A phenylalanine near the start of the target chain marks one edge of this site, which runs along a helical face and onto a neighbouring loop. The target is the addiction module toxin RelE from Candidatus Saccharibacteria, possibly just one domain of it, and the binder is an 88-residue helical miniprotein. Every structure and outcome here comes from a computer model's assessment of the interface, and none is measured.

Target: MFTNNYRVLFEDYSERHYIKKFKKDYGNQWLVTRKALVAQLSHIDQLVLNGRTNPPIHRTEDNKEWIVKHEFAVAGRKQSAKSSGNRVILYVNHNERIVRVLLLYHKNHLGKDTNETAIWQNIVKQEFKDLLAVFNL

Starting binder: HDEELEARRQLIEQFIAAVVVSASQIILEEGVEAYDPESDEDVQRLMKKVLKRVKKNFKFDPKLAAKNAPRLKRILKSQAIDLLKAEQ

The two are predicted to dock like this:
Amino acid sequence: MFTNNYRVLFEDYSERHYIKKFKKDYGNQWLVTRKALVAQLSHIDQLVLNGRTNPPIHRTEDNKEWIVKHEFAVAGRKQSAKSSGNRVILYVNHNERIVRVLLLYHKNHLGKDTNETAIWQNIVKQEFKDLLAVFNL
Amino acid sequence: HDEELEARRQLIEQFIAAVVVSASQIILEEGVEAYDPESDEDVQRLMKKVLKRVKKNFKFDPKLAAKNAPRLKRILKSQAIDLLKAEQ
Repeated sequence: MFTNNYRVLFEDYSERHYIKKFKKDYGNQWLVTRKALVAQLSHIDQLVLNGRTNPPIHRTEDNKEWIVKHEFAVAGRKQSAKSSGNRVILYVNHNERIVRVLLLYHKNHLGKDTNETAIWQNIVKQEFKDLLAVFNL
Repeated sequence: HDEELEARRQLIEQFIAAVVVSASQIILEEGVEAYDPESDEDVQRLMKKVLKRVKKNFKFDPKLAAKNAPRLKRILKSQAIDLLKAEQ
């Protein structure tokens, strides 16, 4: 009753293609990072409301569903979230109180001289077809 | 009566979110090993940093916060300890 926590779910696509890289590169620092990220994302509404993350890139007309790009730092790397290059792409459903982690990457994982936004949007369209009709992508 | 209870509920909900977000950020920046959840000194040090960040980044009704200050302090401590233990 006194909590508005969101359940954070990592999509299998993100686990296979991106999180394996973070596990390999960071070991136990990734484990700490994941737990902290889950804690932050469980309050995604407050992050957006208080300007502690980006405003939604896409939202439904009724404002019940969002796509958000959130920046995060890896534990012990002495980087700010903004300077880290690390991003998560989230689907948020306020009615179900669920956050789906669609993509989790470093910007270099998408190619060094290409449009990051176009790349991740195409991946979302290809891999999460259920979201195409929701957001008219 | 009913308006006061709802305002208190909203304050507590918002404060929990602010504390969890701020504490998790500090733990990421400094490393979980910087704080022993069983050390009162370390917990108090984390609580001080969390509260400073909460006050910087989140806005609360100052009269309602003052009225509920003991409960908010208990929430701050319990959330900080829980996050440190979860990150172990």

Each mutant carries swaps in the binder and is compared with the baseline, the best design so far.

## E13V

What happens when E13V replaces a glutamate in the binder's first helix that rests against target N4 and hydrogen-bonds to it?

Computed binding is essentially unchanged, and the baseline stays. Valine cannot make the hydrogen bond and only grazes target N5, so that bond probably contributes little.

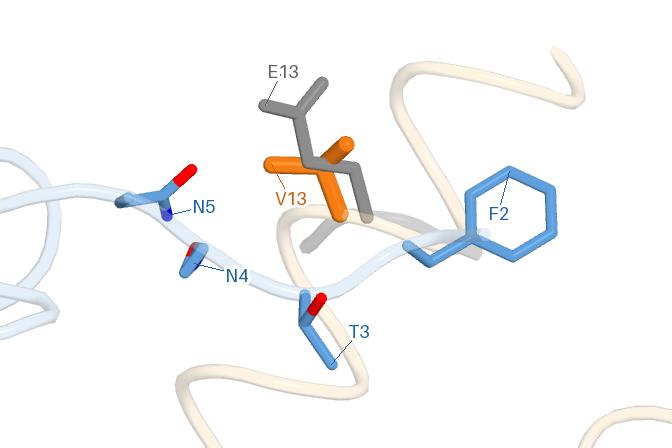
E13V near target F2, T3, N4 and N5, with the old side chain gray, the new one orange and target residues blue. These views use one predicted model apiece and draw its polar contacts as dashes; the text follows the consensus of the predictions, so the two can differ.

## L83Y

In the third helix, L83 just brushes target A39. How does L83Y fare?

The modelled interaction gets much stronger, and this mutant becomes the baseline. Y83 lightly touches target K35, A36 and A39, and binder V21 gains contact with target Q40, while binder L28 and E87 lose hydrogen bonds to the target backbone. The larger ring may seat the binder better, though such light contacts hardly explain the size of the gain.

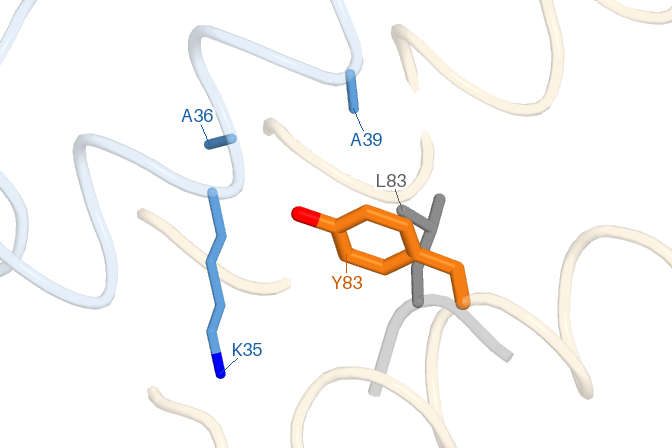
L83Y beside target K35, A36 and A39.

## E13F

In this baseline, E13 makes only glancing contact with target Q46. What does E13F do?

It ranks far lower and is dropped. The model cannot place the binder reliably, so there are no new contacts to read. Since valine was tolerated, the likely trouble is fitting a bulky, rigid ring into polar surroundings.

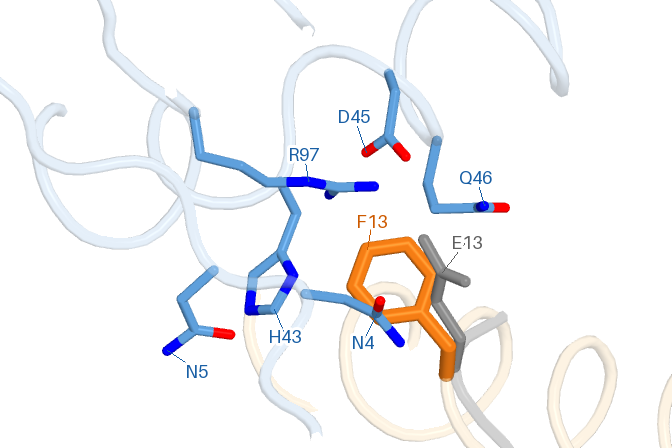
E13F laid onto the earlier pose, near target N4, N5, H43, D45 and Q46.

## Q14K and Q44E

Q14 in the first helix lies against target Q46, while Q44 in the second has no lasting target contact. How do Q14K and Q44E perform together?

Computed binding goes up, and both swaps are carried forward. K14 hydrogen-bonds to target N50, whose amide oxygen suits a lysine donor, and E44 stays out of the interface. The lysine is the likelier cause, but neither swap is tested alone.

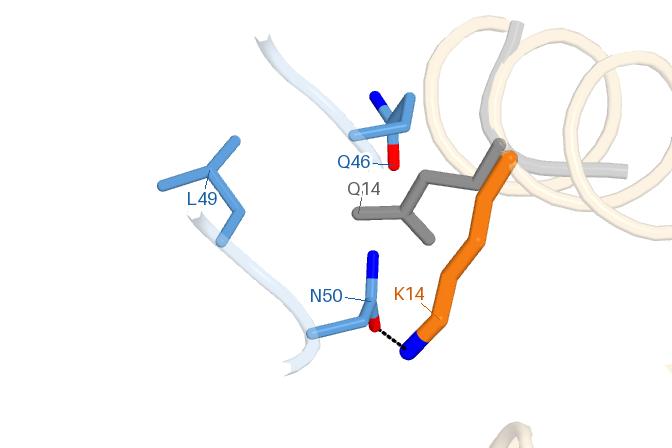
Q14K with target Q46, L49 and N50.

## E13K and K14E

E13 now sits against target N4, close to the like charge of target D45, and K14 bonds to target N50. What if E13K and K14E exchange their charges?

The mutant is a far poorer predicted binder and is set aside. The pose shifts, K13 finds no stable partner, and E14 meets target Q46 in place of N50. Losing the lysine's bond may outweigh any relief of repulsion, although either swap could be responsible.

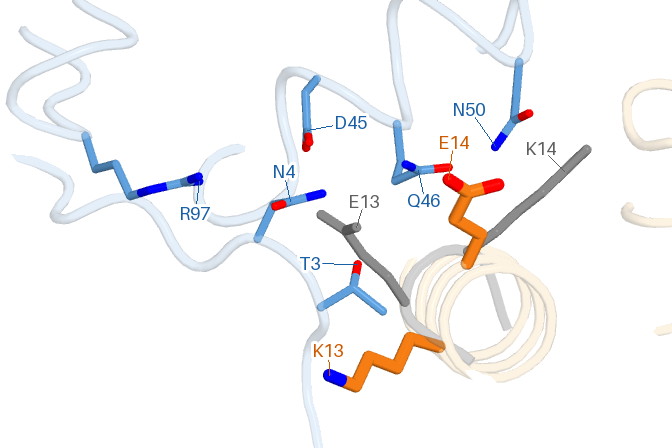
E13K and K14E among target N4, D45, Q46 and N50.

## L28Y

L28, late in the first helix, nestles among target V32, T33, A73 and A75. What comes of L28Y?

Computed binding drops sharply, so leucine stays. No dependable pose emerges. This patch of small, mostly nonpolar side chains probably fits leucine closely and cannot accommodate a long ring with a polar tip.

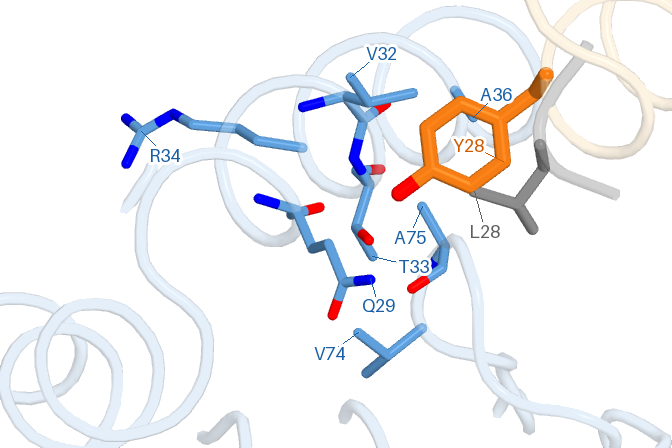
L28Y laid onto the earlier pose, near target V32, T33, A36, V74 and A75.

## E44D and F58Q

E44 has no persistent target contact, and F58, in the loop after the second helix, leans on target N50 and R52. What is the effect of E44D with F58Q?

The modelled interaction gets much weaker, and neither swap is kept. D44 stays clear of the target. Q58 hydrogen-bonds to target N50 but gives up R52, and binder N57 loses its own bond to that arginine. A flat ring may hold the arginine in place better than an amide does, though aspartate could also unsettle the binder's helix.

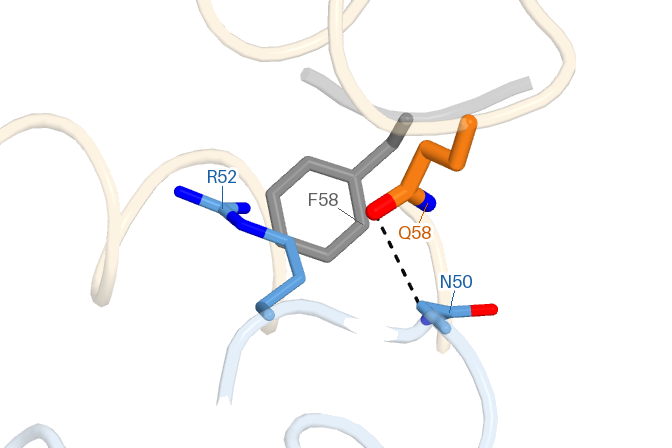
F58Q beside target N50 and R52.

## L28E and E87K

L28 covers target V32, T33, A73 and A75, and E87 in the binder's tail touches target K35. Where do L28E and E87K leave the design?

It ranks far below the baseline, with no trustworthy pose, and is discarded. Either swap could do harm: one puts a charge on a largely nonpolar patch, and the other brings a lysine close to a target lysine.

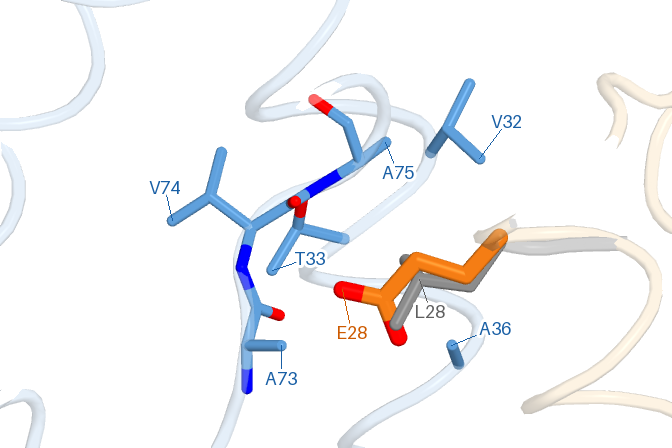
L28E laid onto the earlier pose, near target V32, T33, A36, A73, V74 and A75.

## K14R and I16L

K14 bonds to target N50, and I16 in the same helix contacts target F2. How does the design respond to K14R and I16L?

Computed binding falls steeply, and the baseline holds. R14 still bonds to target N50 and also meets Q46, while L16 only skims target F2, T3 and H43. Binder L28 shifts from target V32 and A73 toward A36 and G76. Looser packing or arginine's bulk may matter, but the contacts offer no clear explanation.

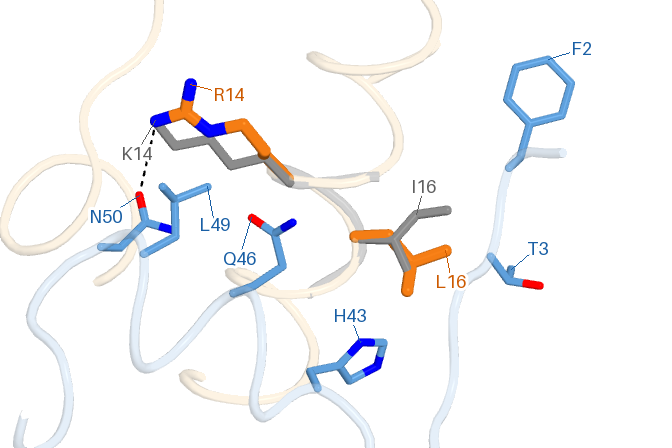
K14R and I16L with target F2, T3, H43, Q46 and N50.

## A17E

A17, midway along the first helix, faces target H43 and Q46. What follows from A17E?

The result is a much poorer predicted binder that the model cannot dock with any certainty, so alanine remains. The helices probably approach too closely here for a long, charged side chain, and nearby target D45 may add repulsion.

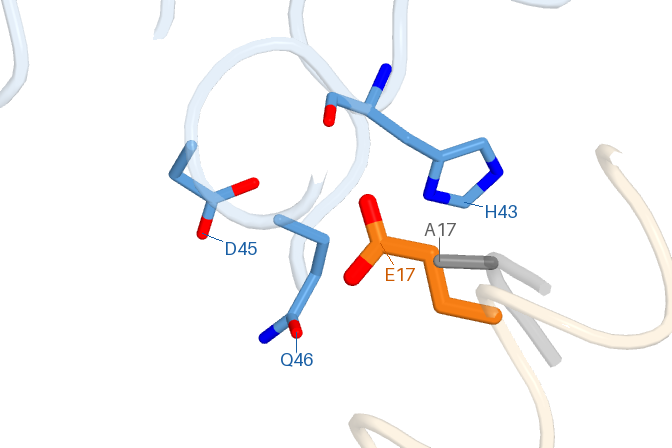
A17E laid onto the earlier pose, by target H43, D45 and Q46.

## A17Y and F58Q

With A17 against target H43 and Q46, and F58 against target N50 and R52, how does A17Y combined with F58Q rank?

It ranks far lower, lacks a credible pose and is not kept. Tyrosine would plausibly crowd the space that alanine fills. However, F58Q also appeared in an earlier losing pair, so the cause cannot be assigned.

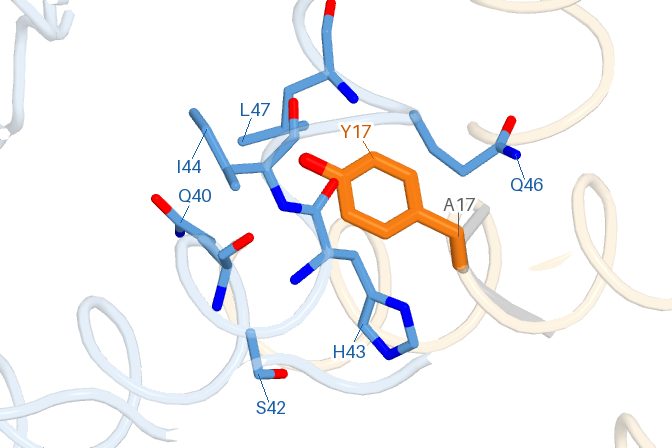
A17Y laid onto the earlier pose, near target Q40, H43, Q46 and L47.

## K14E and F58Y

K14 donates a hydrogen bond to target N50, which F58 contacts along with target R52. What do K14E and F58Y bring?

The modelled interaction weakens greatly, and both swaps are dropped. Y58 preserves the ring's contacts, whereas E14 loses the bond and merely brushes target Q46. With K14E now in two losing pairs, it is the stronger suspect.

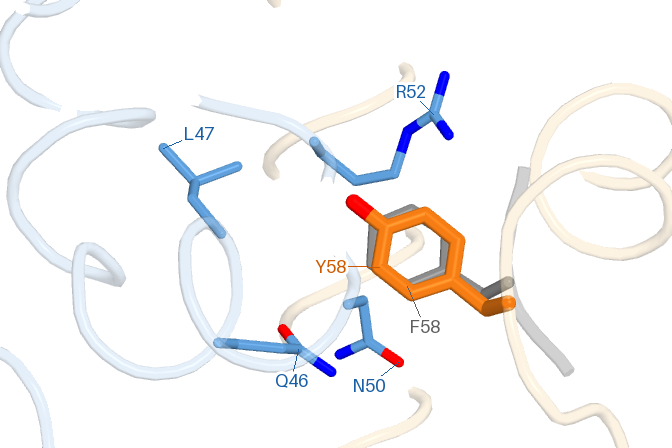
F58Y with target Q46, L47, N50 and R52.

## E13K and V54I

E13 lies against target N4 and near target D45, while V54 in the second helix has no regular target contact. What changes with E13K and V54I?

The ranking hardly moves, and the baseline stays. K13 rests on target N4 and Q46, and I54 remains outside the interface. Removing the like-charge pairing brings no evident benefit. Lysine seems acceptable here, which further implicates K14E in the earlier charge exchange.

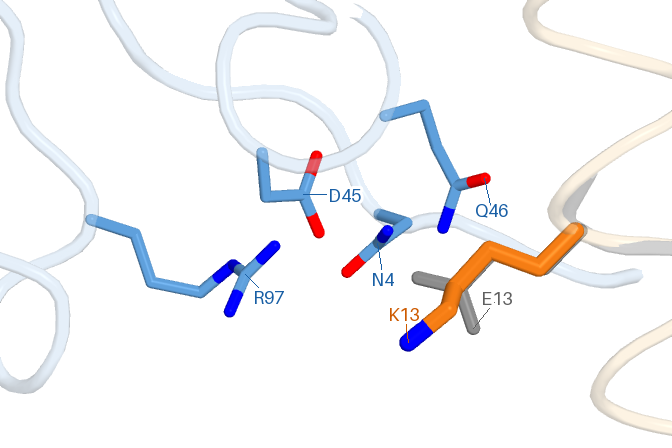
E13K near target N4, D45, Q46 and R97.

## E87P

E87, next to the binder's last residue, rests against target K35. How does E87P turn out?

It is a better predicted binder and becomes the baseline. P87 itself scarcely reaches target K35, but binder E13 gains a hydrogen bond to target N5, I16 meets target T3, and L28 adds target A36. Proline restricts the backbone, so it may help by settling the tail into a favorable shape.

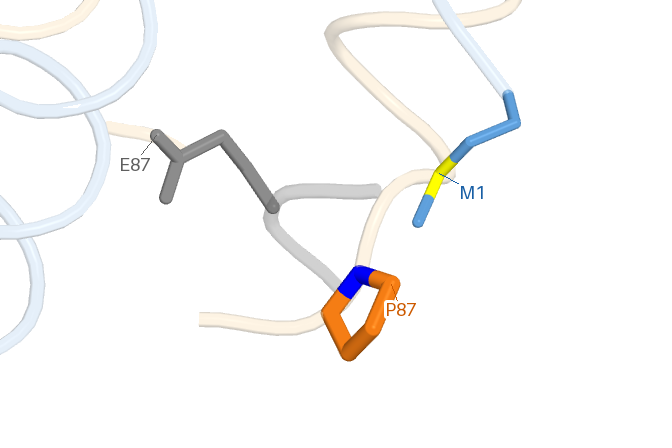
E87P near target M1, with the old binder laid onto the new pose.

## I16L and F58Y

I16 now contacts target T3, and F58 still lies on target N50 and R52. What results from I16L with F58Y?

Computed binding stays about level, and the swaps are not adopted. Y58 keeps both partners, and L16 only grazes target H43. Binder E13 and Q79 lose their bonds to target N5 and T3, respectively, at little apparent cost. Both swaps seem tolerable, which points toward K14R and K14E in their earlier pairings, although the baseline has since changed.

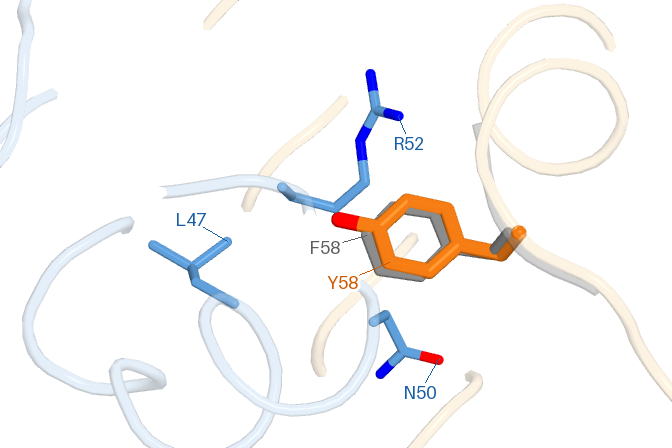
F58Y beside target L47, N50 and R52.

## I16Y and Y83Q

I16 touches target T3. In this baseline, Y83 lies against target F2 and K35 and makes hydrogen bonds involving backbone atoms with K35 and A36. How do I16Y and Y83Q compare?

The mutant ranks lower and is left behind. Y16 reaches target T3 and H43, but Q83 has only faint contact with target K35, A36 and A39. Binder V20 loses target F2, and V21 loses target Q40. Removing the ring at 83 plausibly loosens this region, though I16Y may also contribute.

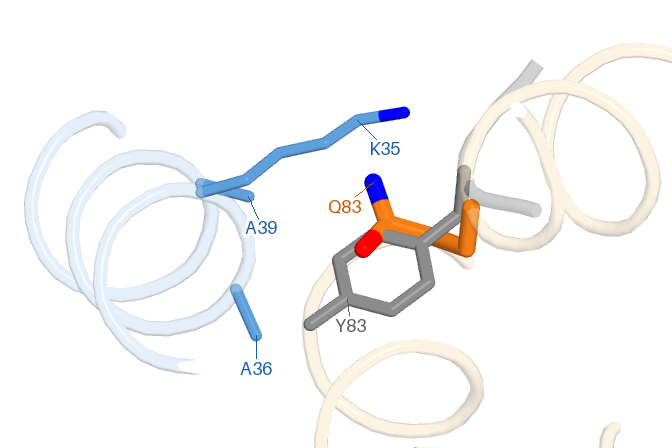
Y83Q near target K35, A36 and A39, with the old binder laid onto the new pose.

## A17P

A17 sits against target H43 and Q46. What does A17P do there?

Computed binding goes down, so alanine is retained. P17 keeps both contacts, but binder E13 and K14 lose their bonds to target N5 and N50. Proline is compact enough to fit, yet it lacks the backbone NH that a helix needs and probably distorts the preceding turn.

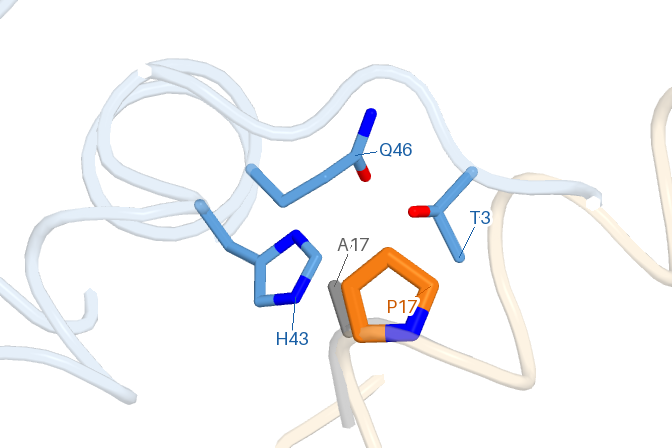
A17P with target T3, H43 and Q46.

## Y83L

Y83 spans target F2, K35 and A36. What happens when Y83L restores the original residue?

The modelled interaction becomes far weaker, and tyrosine stays. L83 makes only light contact with target K35 and A39, while binder I16, V20 and V21 lose target T3, F2 and Q40, respectively. New tail contacts with target K35 and L31 do not compensate. This single swap supports the inference that tyrosine helps seat the first helix as well as its own.

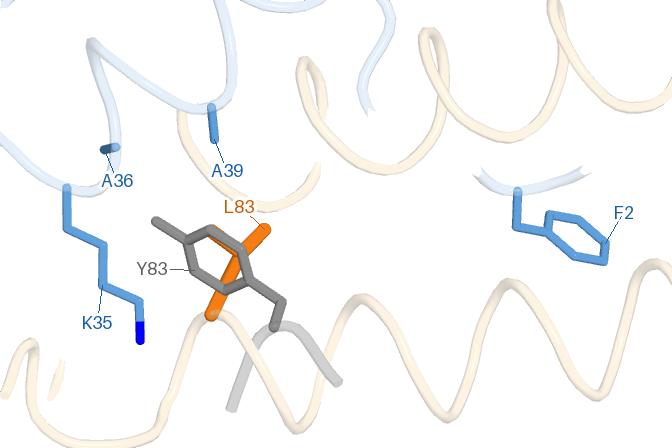
Y83L beside target F2, K35, A36 and A39.

## What the predictions favor

The best design carries Q14K, Q44E, L83Y and E87P, and it ranks far above the start with a confidently predicted interface.

Final binder: HDEELEARRQLIEKFIAAVVVSASQIILEEGVEAYDPESDEDVERLMKKVLKRVKKNFKFDPKLAAKNAPRLKRILKSQAIDYLKAPQ

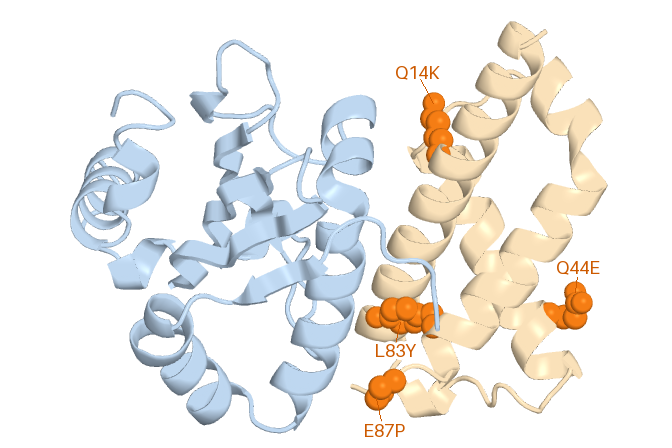
The final complex, with the target pale blue, the binder pale orange and side chains that differ from the start as orange spheres.

The predictions favor a binder whose first helix lies close along the target's helical face. Position 17 suits a small, helix-friendly alanine opposite target H43 and Q46, and position 28 suits leucine on the patch around target V32, T33 and A73 to A75. Between them, binder V20, V21 and S24 contact the target but are never varied.

The clearest gain comes from tyrosine at 83, beside target F2, K35 and A36, and proline at 87 adds to it. Less directly, the paired swaps favor lysine at 14 for target N50 and an aromatic ring at 58 against target R52. Position 13 appears to accept glutamate, valine or lysine.

The changes to avoid are phenylalanine at 13, glutamate or proline at 17, tyrosine at 28 and leucine at 83. Tested only in pairs, glutamate or arginine at 14, tyrosine at 17, glutamate at 28 and glutamine at 58 or 83 also look unfavorable.